Researcher: A phenylalanine on a strand of the target offers the binder both an aromatic ring and a backbone to pair with. The target is a DUF4258 domain-containing protein from Heteroderinae, and the design is a 66-residue minibinder.

Target sequence: MASTEKKVRGRPKNALAWTNVTVFLRIFRAKNDFLWSGNDIQWSMEPLAERFGILRIRKNAKVCNLKKKAIGQFAKEFKSAKLKVEAIFMHPENSLTGERKSLQVDVNLPVERGMEYTLILYMVDE

Starting binder: MSRDEFRIAVRRNRFVLRRTRRGWAIGPASDEDDPVDALVVARVEDGRLIVDVDEDGEVERVVLPL

The predicted pose of the binder on its target:
Amino acid sequence: MASTEKKVRGRPKNALAWTNVTVFLRIFRAKNDFLWSGNDIQWSMEPLAERFGILRIRKNAKVCNLKKKAIGQFAKEFKSAKLKVEAIFMHPENSLTGERKSLQVDVNLPVERGMEYTLILYMVDE
Amino acid sequence: MSRDEFRIAVRRNRFVLRRTRRGWAIGPASDEDDPVDALVVARVEDGRLIVDVDEDGEVERVVLPL
């Protein structure tokens, strides 16, 4: 019973240790309720729920850490055990054209500072 | 009455939510403002944009019509 590590104390005060990312969660009722082609996020299906905003995360975090934290912060009413992640996309801006792309990312990639991520999720019924 | 830009100001946090063809974008409200120092959770529900801004457990909600 050593929960004395009140996690608040462990929060670093060093601004260099943290960064912000923008996240978008598209939550579908079931796995078959969404479609996407290549790197395009579903264009014709409406999700059951959308959540989006700004999440603070450690600069050395990986996309798998982002996934867990985003679900825990943005989908609290869905208990994490009822949601599965189908895919994660990042949306870098093309510096030459200013256009944003959608690129599927592996959970082992590092999180990029100031990047925008979209998580495609679906509910798993009991 | 097509709105595609929503300015949010909650305490010291200022930012803009923008509707885009592929969803939403979030950006700074001003070049001079510090980055948002809060958890921001937004959603669309029943034709309304609902934005919760959470600073260390102190949540303020802004509700704007779409």

How do they meet?

Modeller: All structures and binding effects here are computed, with none measured in a laboratory. That phenylalanine, target F52, touches binder L17, W24, A42 and L49. The binder's fourth strand pairs with the target through backbone hydrogen bonds, V40 to target I54 and A42 to target F52.

Researcher: The first change to the binder is G27Y, in its third strand. What happens?

Modeller: The glycine has no steady target contact. Tyrosine is predicted to improve binding, and this design becomes the current lead. It rests against target T22 and E116 and hydrogen-bonds to the latter, probably using surface that glycine cannot reach.

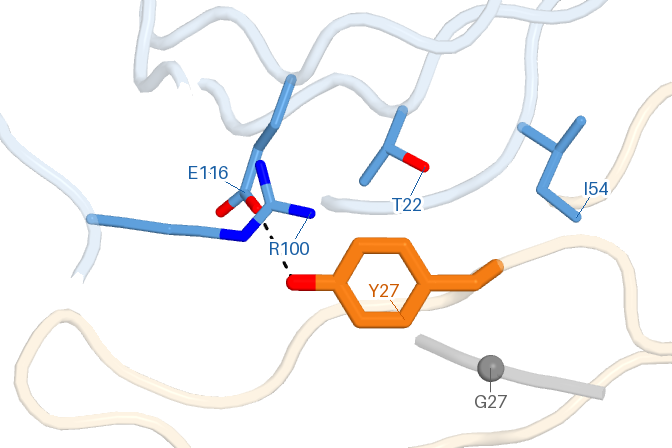
G27Y, with the old residue gray, the new one orange, and target T22, I54, R100 and E116 blue. These views use one predicted model apiece and draw its polar contacts as dashes; the text goes by what most predictions agree on, which may be fewer bonds.

Researcher: What about I26Y+L39F?

Modeller: I26 lies against target F52, G53 and I54, with a backbone bond to target T22, while L39 touches target Q73 and F74. The pair scores far below the current lead. No reliable binding arrangement emerges; either ring might crowd the interface.

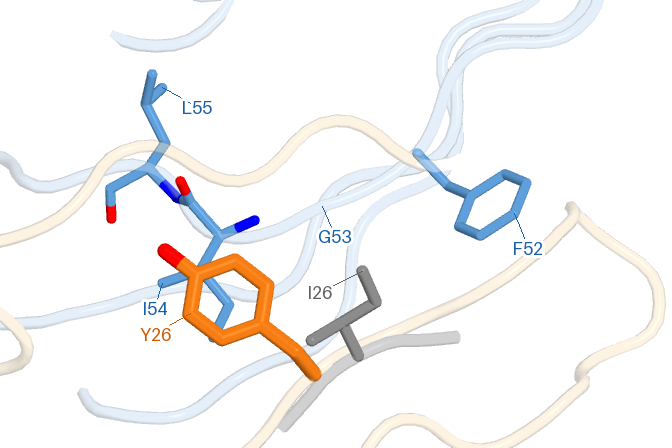
I26Y, overlaid on the earlier pose, with target F52, G53, I54 and L55.

Researcher: And A25R+V41D?

Modeller: A25 grazes target T22 and E116, and V41 meets target F74. This variant is far inferior by the score and cannot be placed with confidence. Burying a charge beside that ring could be costly, though the arginine may also contribute.

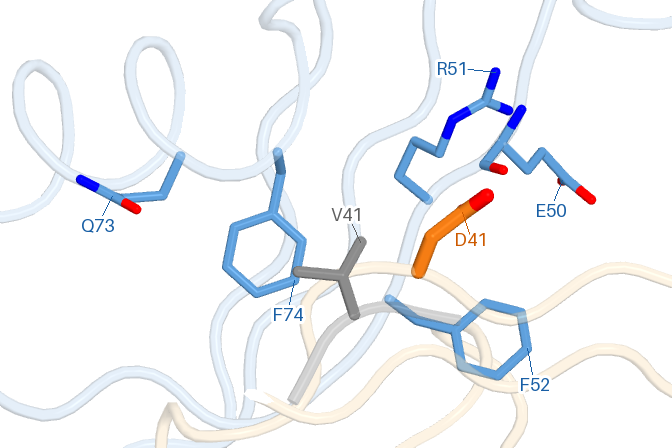
V41D, overlaid on the earlier pose, with target E50, R51, F52, Q73 and F74.

Researcher: How does V41A+V44T fare?

Modeller: These fourth-strand valines touch target F74 and F52, respectively. Replacing them is predicted to impair binding greatly. The binder's placement becomes uncertain, perhaps because one hydrophobic side chain shrinks while the other turns polar.

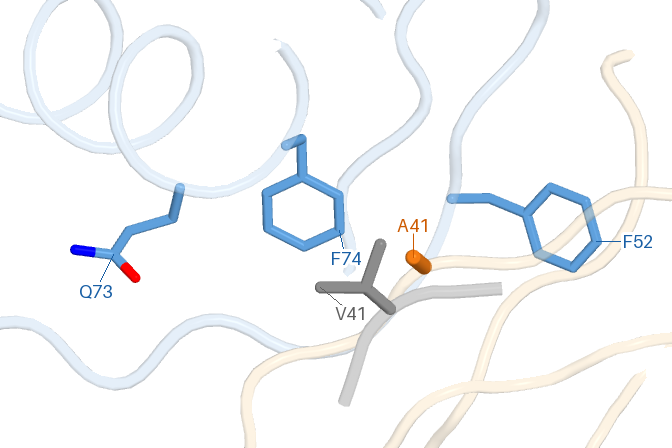
V41A, overlaid on the earlier pose, with target F52, Q73 and F74.

Researcher: What comes of Y27R+V40A?

Modeller: Y27 contacts target T22 and E116, while V40 both pairs with and leans on target I54. The result falls far below the current lead. R27 gains a salt bridge to target E116 and a hydrogen bond to target G114's backbone, but approaches the positive target R100. A40 keeps only its backbone bond. Repulsion and reduced packing are both plausible costs.

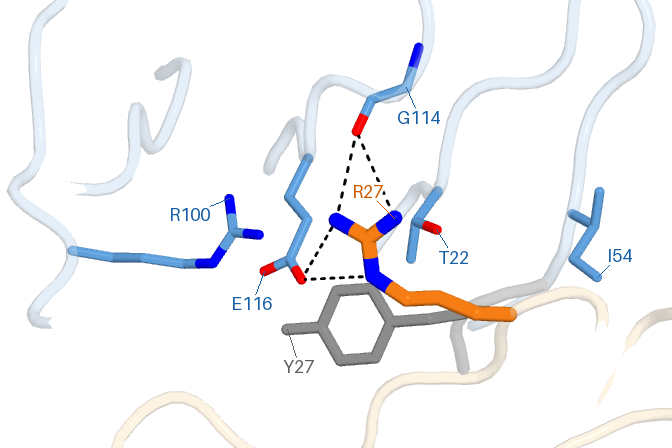
Y27R with target T22, I54, R100, G114 and E116.

Researcher: And F6Y+V40A?

Modeller: F6, in the first strand, has no lasting target contact, and V40 sits on target I54. This also scores far lower. Y6 gains no partner, and A40 here keeps both its bond and its packing. The shared change suggests that valine's bulk or strand preference matters, although neither trial isolates it.

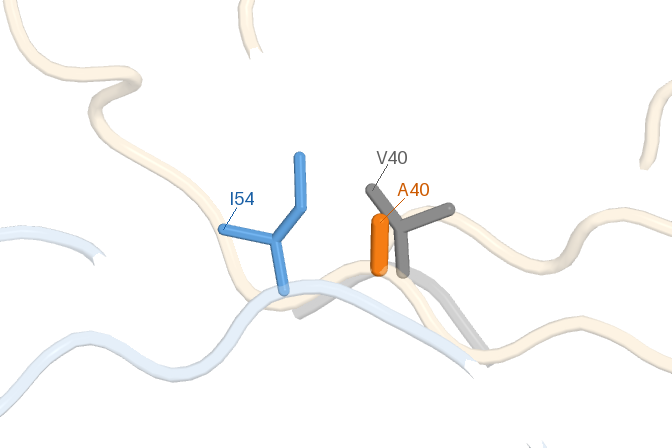
V40A with target I54.

Researcher: What does A25V+R43W do?

Modeller: A25 only brushes target T22 and E116, while R43 lies against target R51, positive beside positive. The combination is superior by the score, and both changes carry forward. V25 packs against target T22, and W43 against target R51. Tryptophan plausibly replaces repulsion with an aromatic face suited to arginine, but the valine may share the credit.

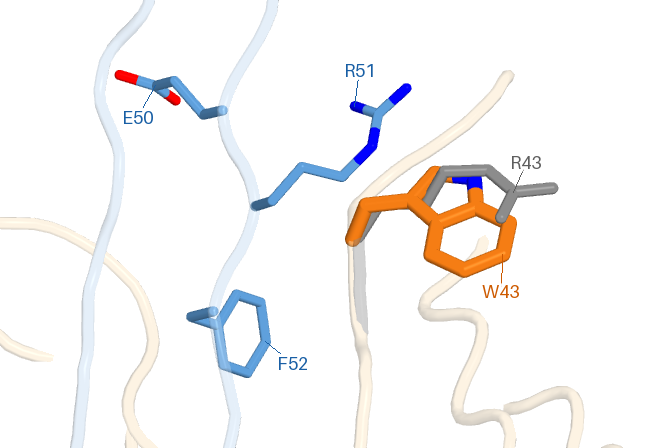
R43W with target E50, R51 and F52.

Researcher: How about D31P+L39N?

Modeller: Loop residue D31 has no steady partner on the target, and L39 now touches only target Q73. The variant scores above the current lead and replaces it. The binder shifts, and N39 hydrogen-bonds to target Q73 and the backbone of target R56, also touching target F74. Binder D54 gains a salt bridge to target K76, while Y27 loses target E116. Asparagine seems suited to this partly polar spot, though P31, which makes no contact, could help by stiffening its loop.

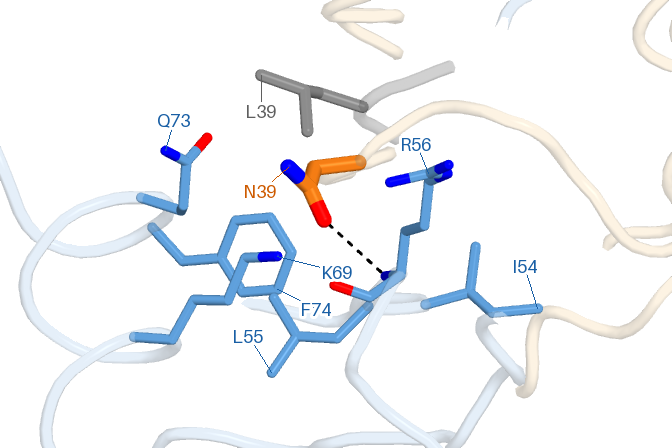
L39N with target I54, L55, R56, K69, Q73 and F74.

Researcher: What happens with V25A alone?

Modeller: V25 now rests on target F24. The reversion scores about level, so the current lead keeps valine. Alanine reaches the same ring, suggesting that the earlier gain owes more to W43, although the pose has since moved.

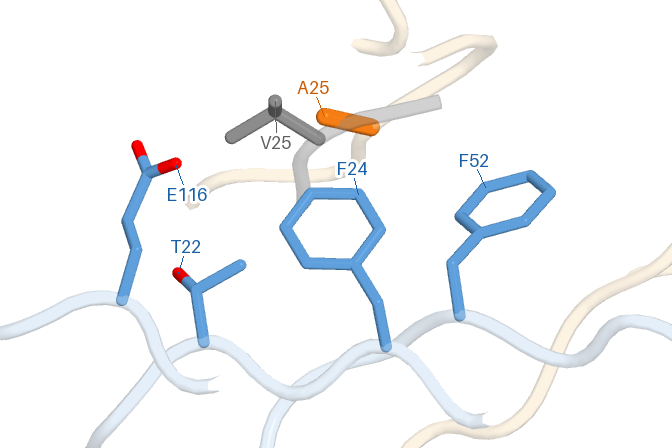
V25A with target T22, F24, F52 and E116.

Researcher: And I26V+V36L?

Modeller: I26 covers target G53 and I54 and bonds through its backbone to target T22; loop residue V36 bonds likewise to target N20. Together the changes are predicted to impair binding. Both bonds survive, V26 adds target F52, and L36 packs against target N20 and I54, so the contacts do not explain the decline.

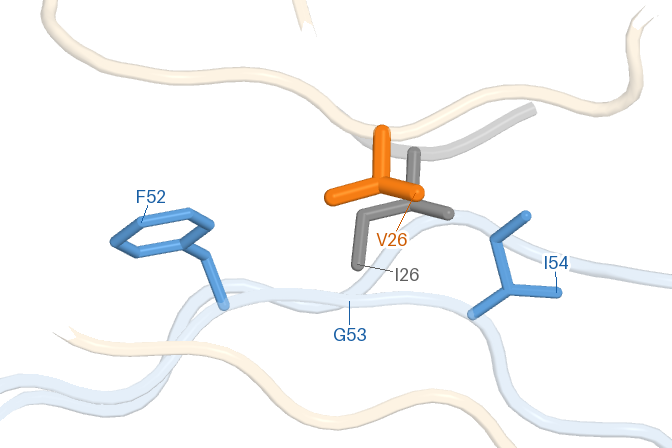
I26V with target F52, G53 and I54.

Researcher: What of A38V+E58N?

Modeller: A38, in a loop, skims target I54 and R56, while E58 in the sixth strand has no stable contact. This pair is inferior by the score. Neither new residue engages the target, and binder V36 switches its backbone bond from target N20 to R56, hinting that the branched valine disturbs the loop.

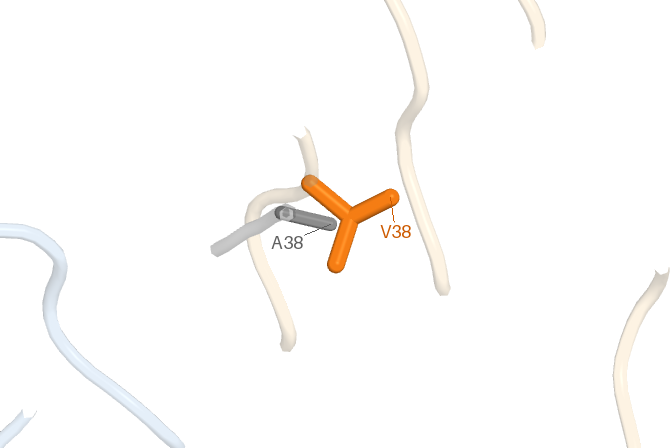
A38V, with no target residue near enough to draw.

Researcher: How does N13D+A42M compare?

Modeller: N13, in the second strand, lacks a steady contact, and A42 pairs with the backbone of target F52. The variant scores below the current lead. D13 gains nothing. M42 adds packing against target F52, but binder I26 loses target T22 and G53, and binder P28 loses target I54. The longer side chain may push the third strand away.

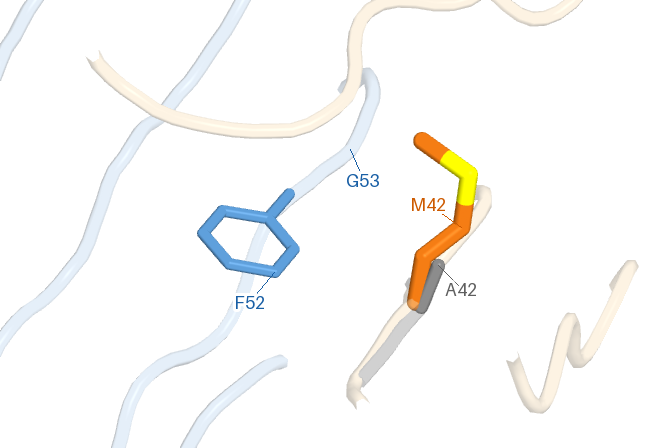
A42M with target F52 and G53.

Researcher: And A42W by itself?

Modeller: It replaces the same alanine paired with target F52, and is predicted to impair binding. Tryptophan keeps the pairing and covers target F52, G53 and I54, but the binder shifts: W24 loses target F52, and I26 loses target T22 and G53. As with methionine, bulk here appears to displace neighbours.

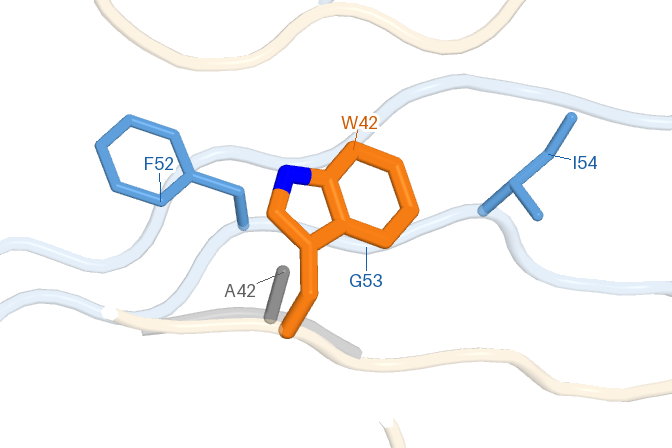
A42W with target F52, G53 and I54.

Researcher: What about N39L+W43E?

Modeller: N39 hydrogen-bonds to target R56 and Q73, and W43 lies on target R51. By the score, the result is inferior. L39 keeps only packing against target Q73, while E43 forms a salt bridge with target R51. That charge pair apparently cannot make up for losing the amide and the ring together.

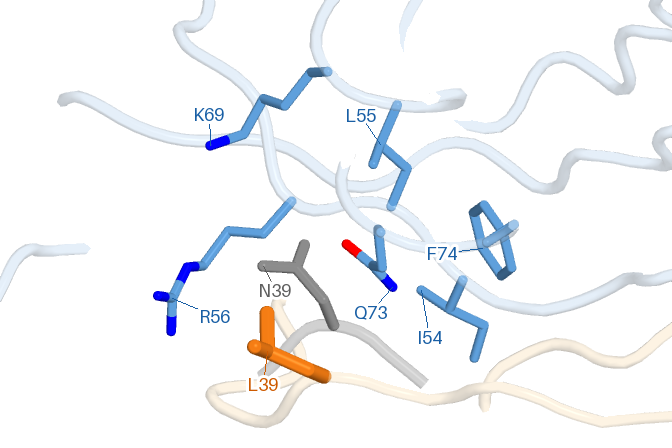
N39L with target I54, L55, R56, K69, Q73 and F74.

Researcher: What does V44T do alone?

Modeller: In the current lead, V44 has no persistent target contact. The variant scores far lower, with no dependable pose. Threonine has nearly valine's shape, so its hydroxyl may upset hydrophobic packing within the binder. This change could also account for the V41A+V44T result, leaving the effect of V41A unknown.

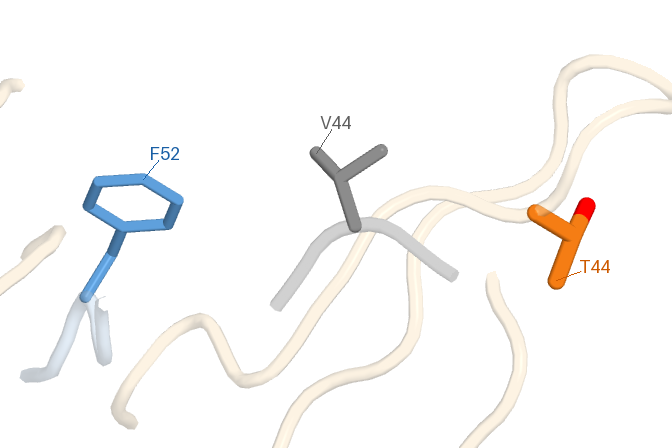
V44T, overlaid on the earlier pose, with target F52.

Researcher: And N39E+V41P?

Modeller: N39 engages target R56, Q73 and F74, and V41 touches target R51 and F74. The changes are predicted to impair binding severely, leaving the binder's position unresolved. Proline lacks a backbone amide hydrogen and may distort the pairing strand, though glutamate's charge could also be at fault.

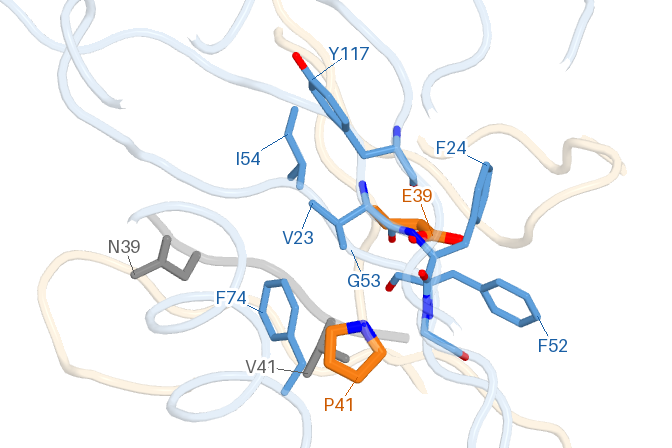
N39E+V41P, overlaid on the earlier pose, with target residues including F24, F52, I54 and F74.

Researcher: How does R12F+I26S fare?

Modeller: Loop residue R12 touches target R9, and I26 contacts target T22, G53 and I54. This design is far inferior by the score. F12 finds no steady partner, S26 retains only target I54, and binder R22 loses its salt bridge to target E116. Small, polar serine probably covers this patch poorly, but its effect is not isolated.

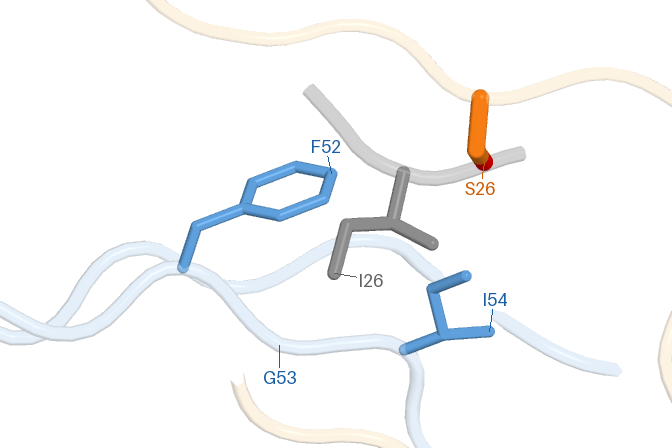
I26S with target F52, G53 and I54.

Researcher: Which design is best overall?

Modeller: The one carrying A25V+G27Y+D31P+L39N+R43W. It scores far above the start, and its interface is predicted with confidence.

Final binder: MSRDEFRIAVRRNRFVLRRTRRGWVIYPASPEDDPVDANVVAWVEDGRLIVDVDEDGEVERVVLPL

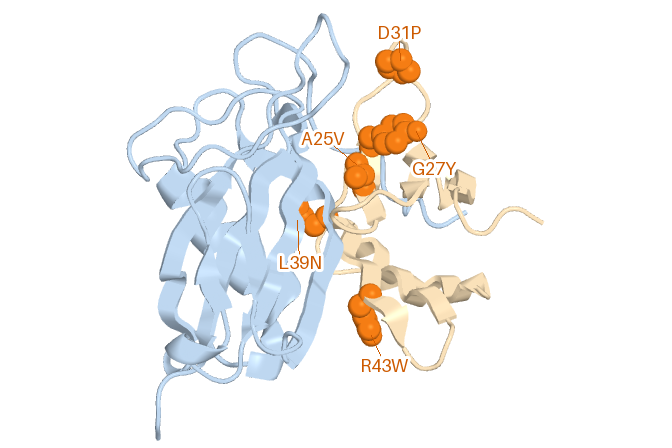
The final complex, with the target pale blue, the binder pale orange, and side chains that differ from the start as orange spheres.

Researcher: What does this target want from a binder?

Modeller: The predictions favor a strand that pairs with target F52 and I54, carrying valines at binder positions 40 and 41 and a small alanine at 42. Beside it, binder W24 and I26 cover target F52 through I54. Tyrosine is favored over glycine at binder position 27, the one gain isolated by a single change, although its initial contacts do not persist.

Around that centre, the predictions favor asparagine at binder position 39, hydrogen-bonding to target R56 and Q73, and tryptophan at 43 against target R51, each supported by paired changes. Binder position 25 accepts alanine or valine. The modelled salt bridges join binder R22, D37, D54 and D56 to target E116, R56, K76 and R11, respectively, though no trial changes those positions.

The predictions disfavor bulk at binder position 42 and polar threonine at 44, even though the valine there has no steady target contact. Less certainly, since the changes come in pairs, they disfavor replacing binder I26, shrinking V40, or putting aspartate or proline at 41. Extra contacts alone do not ensure better predicted binding, particularly when neighbouring residues lose theirs.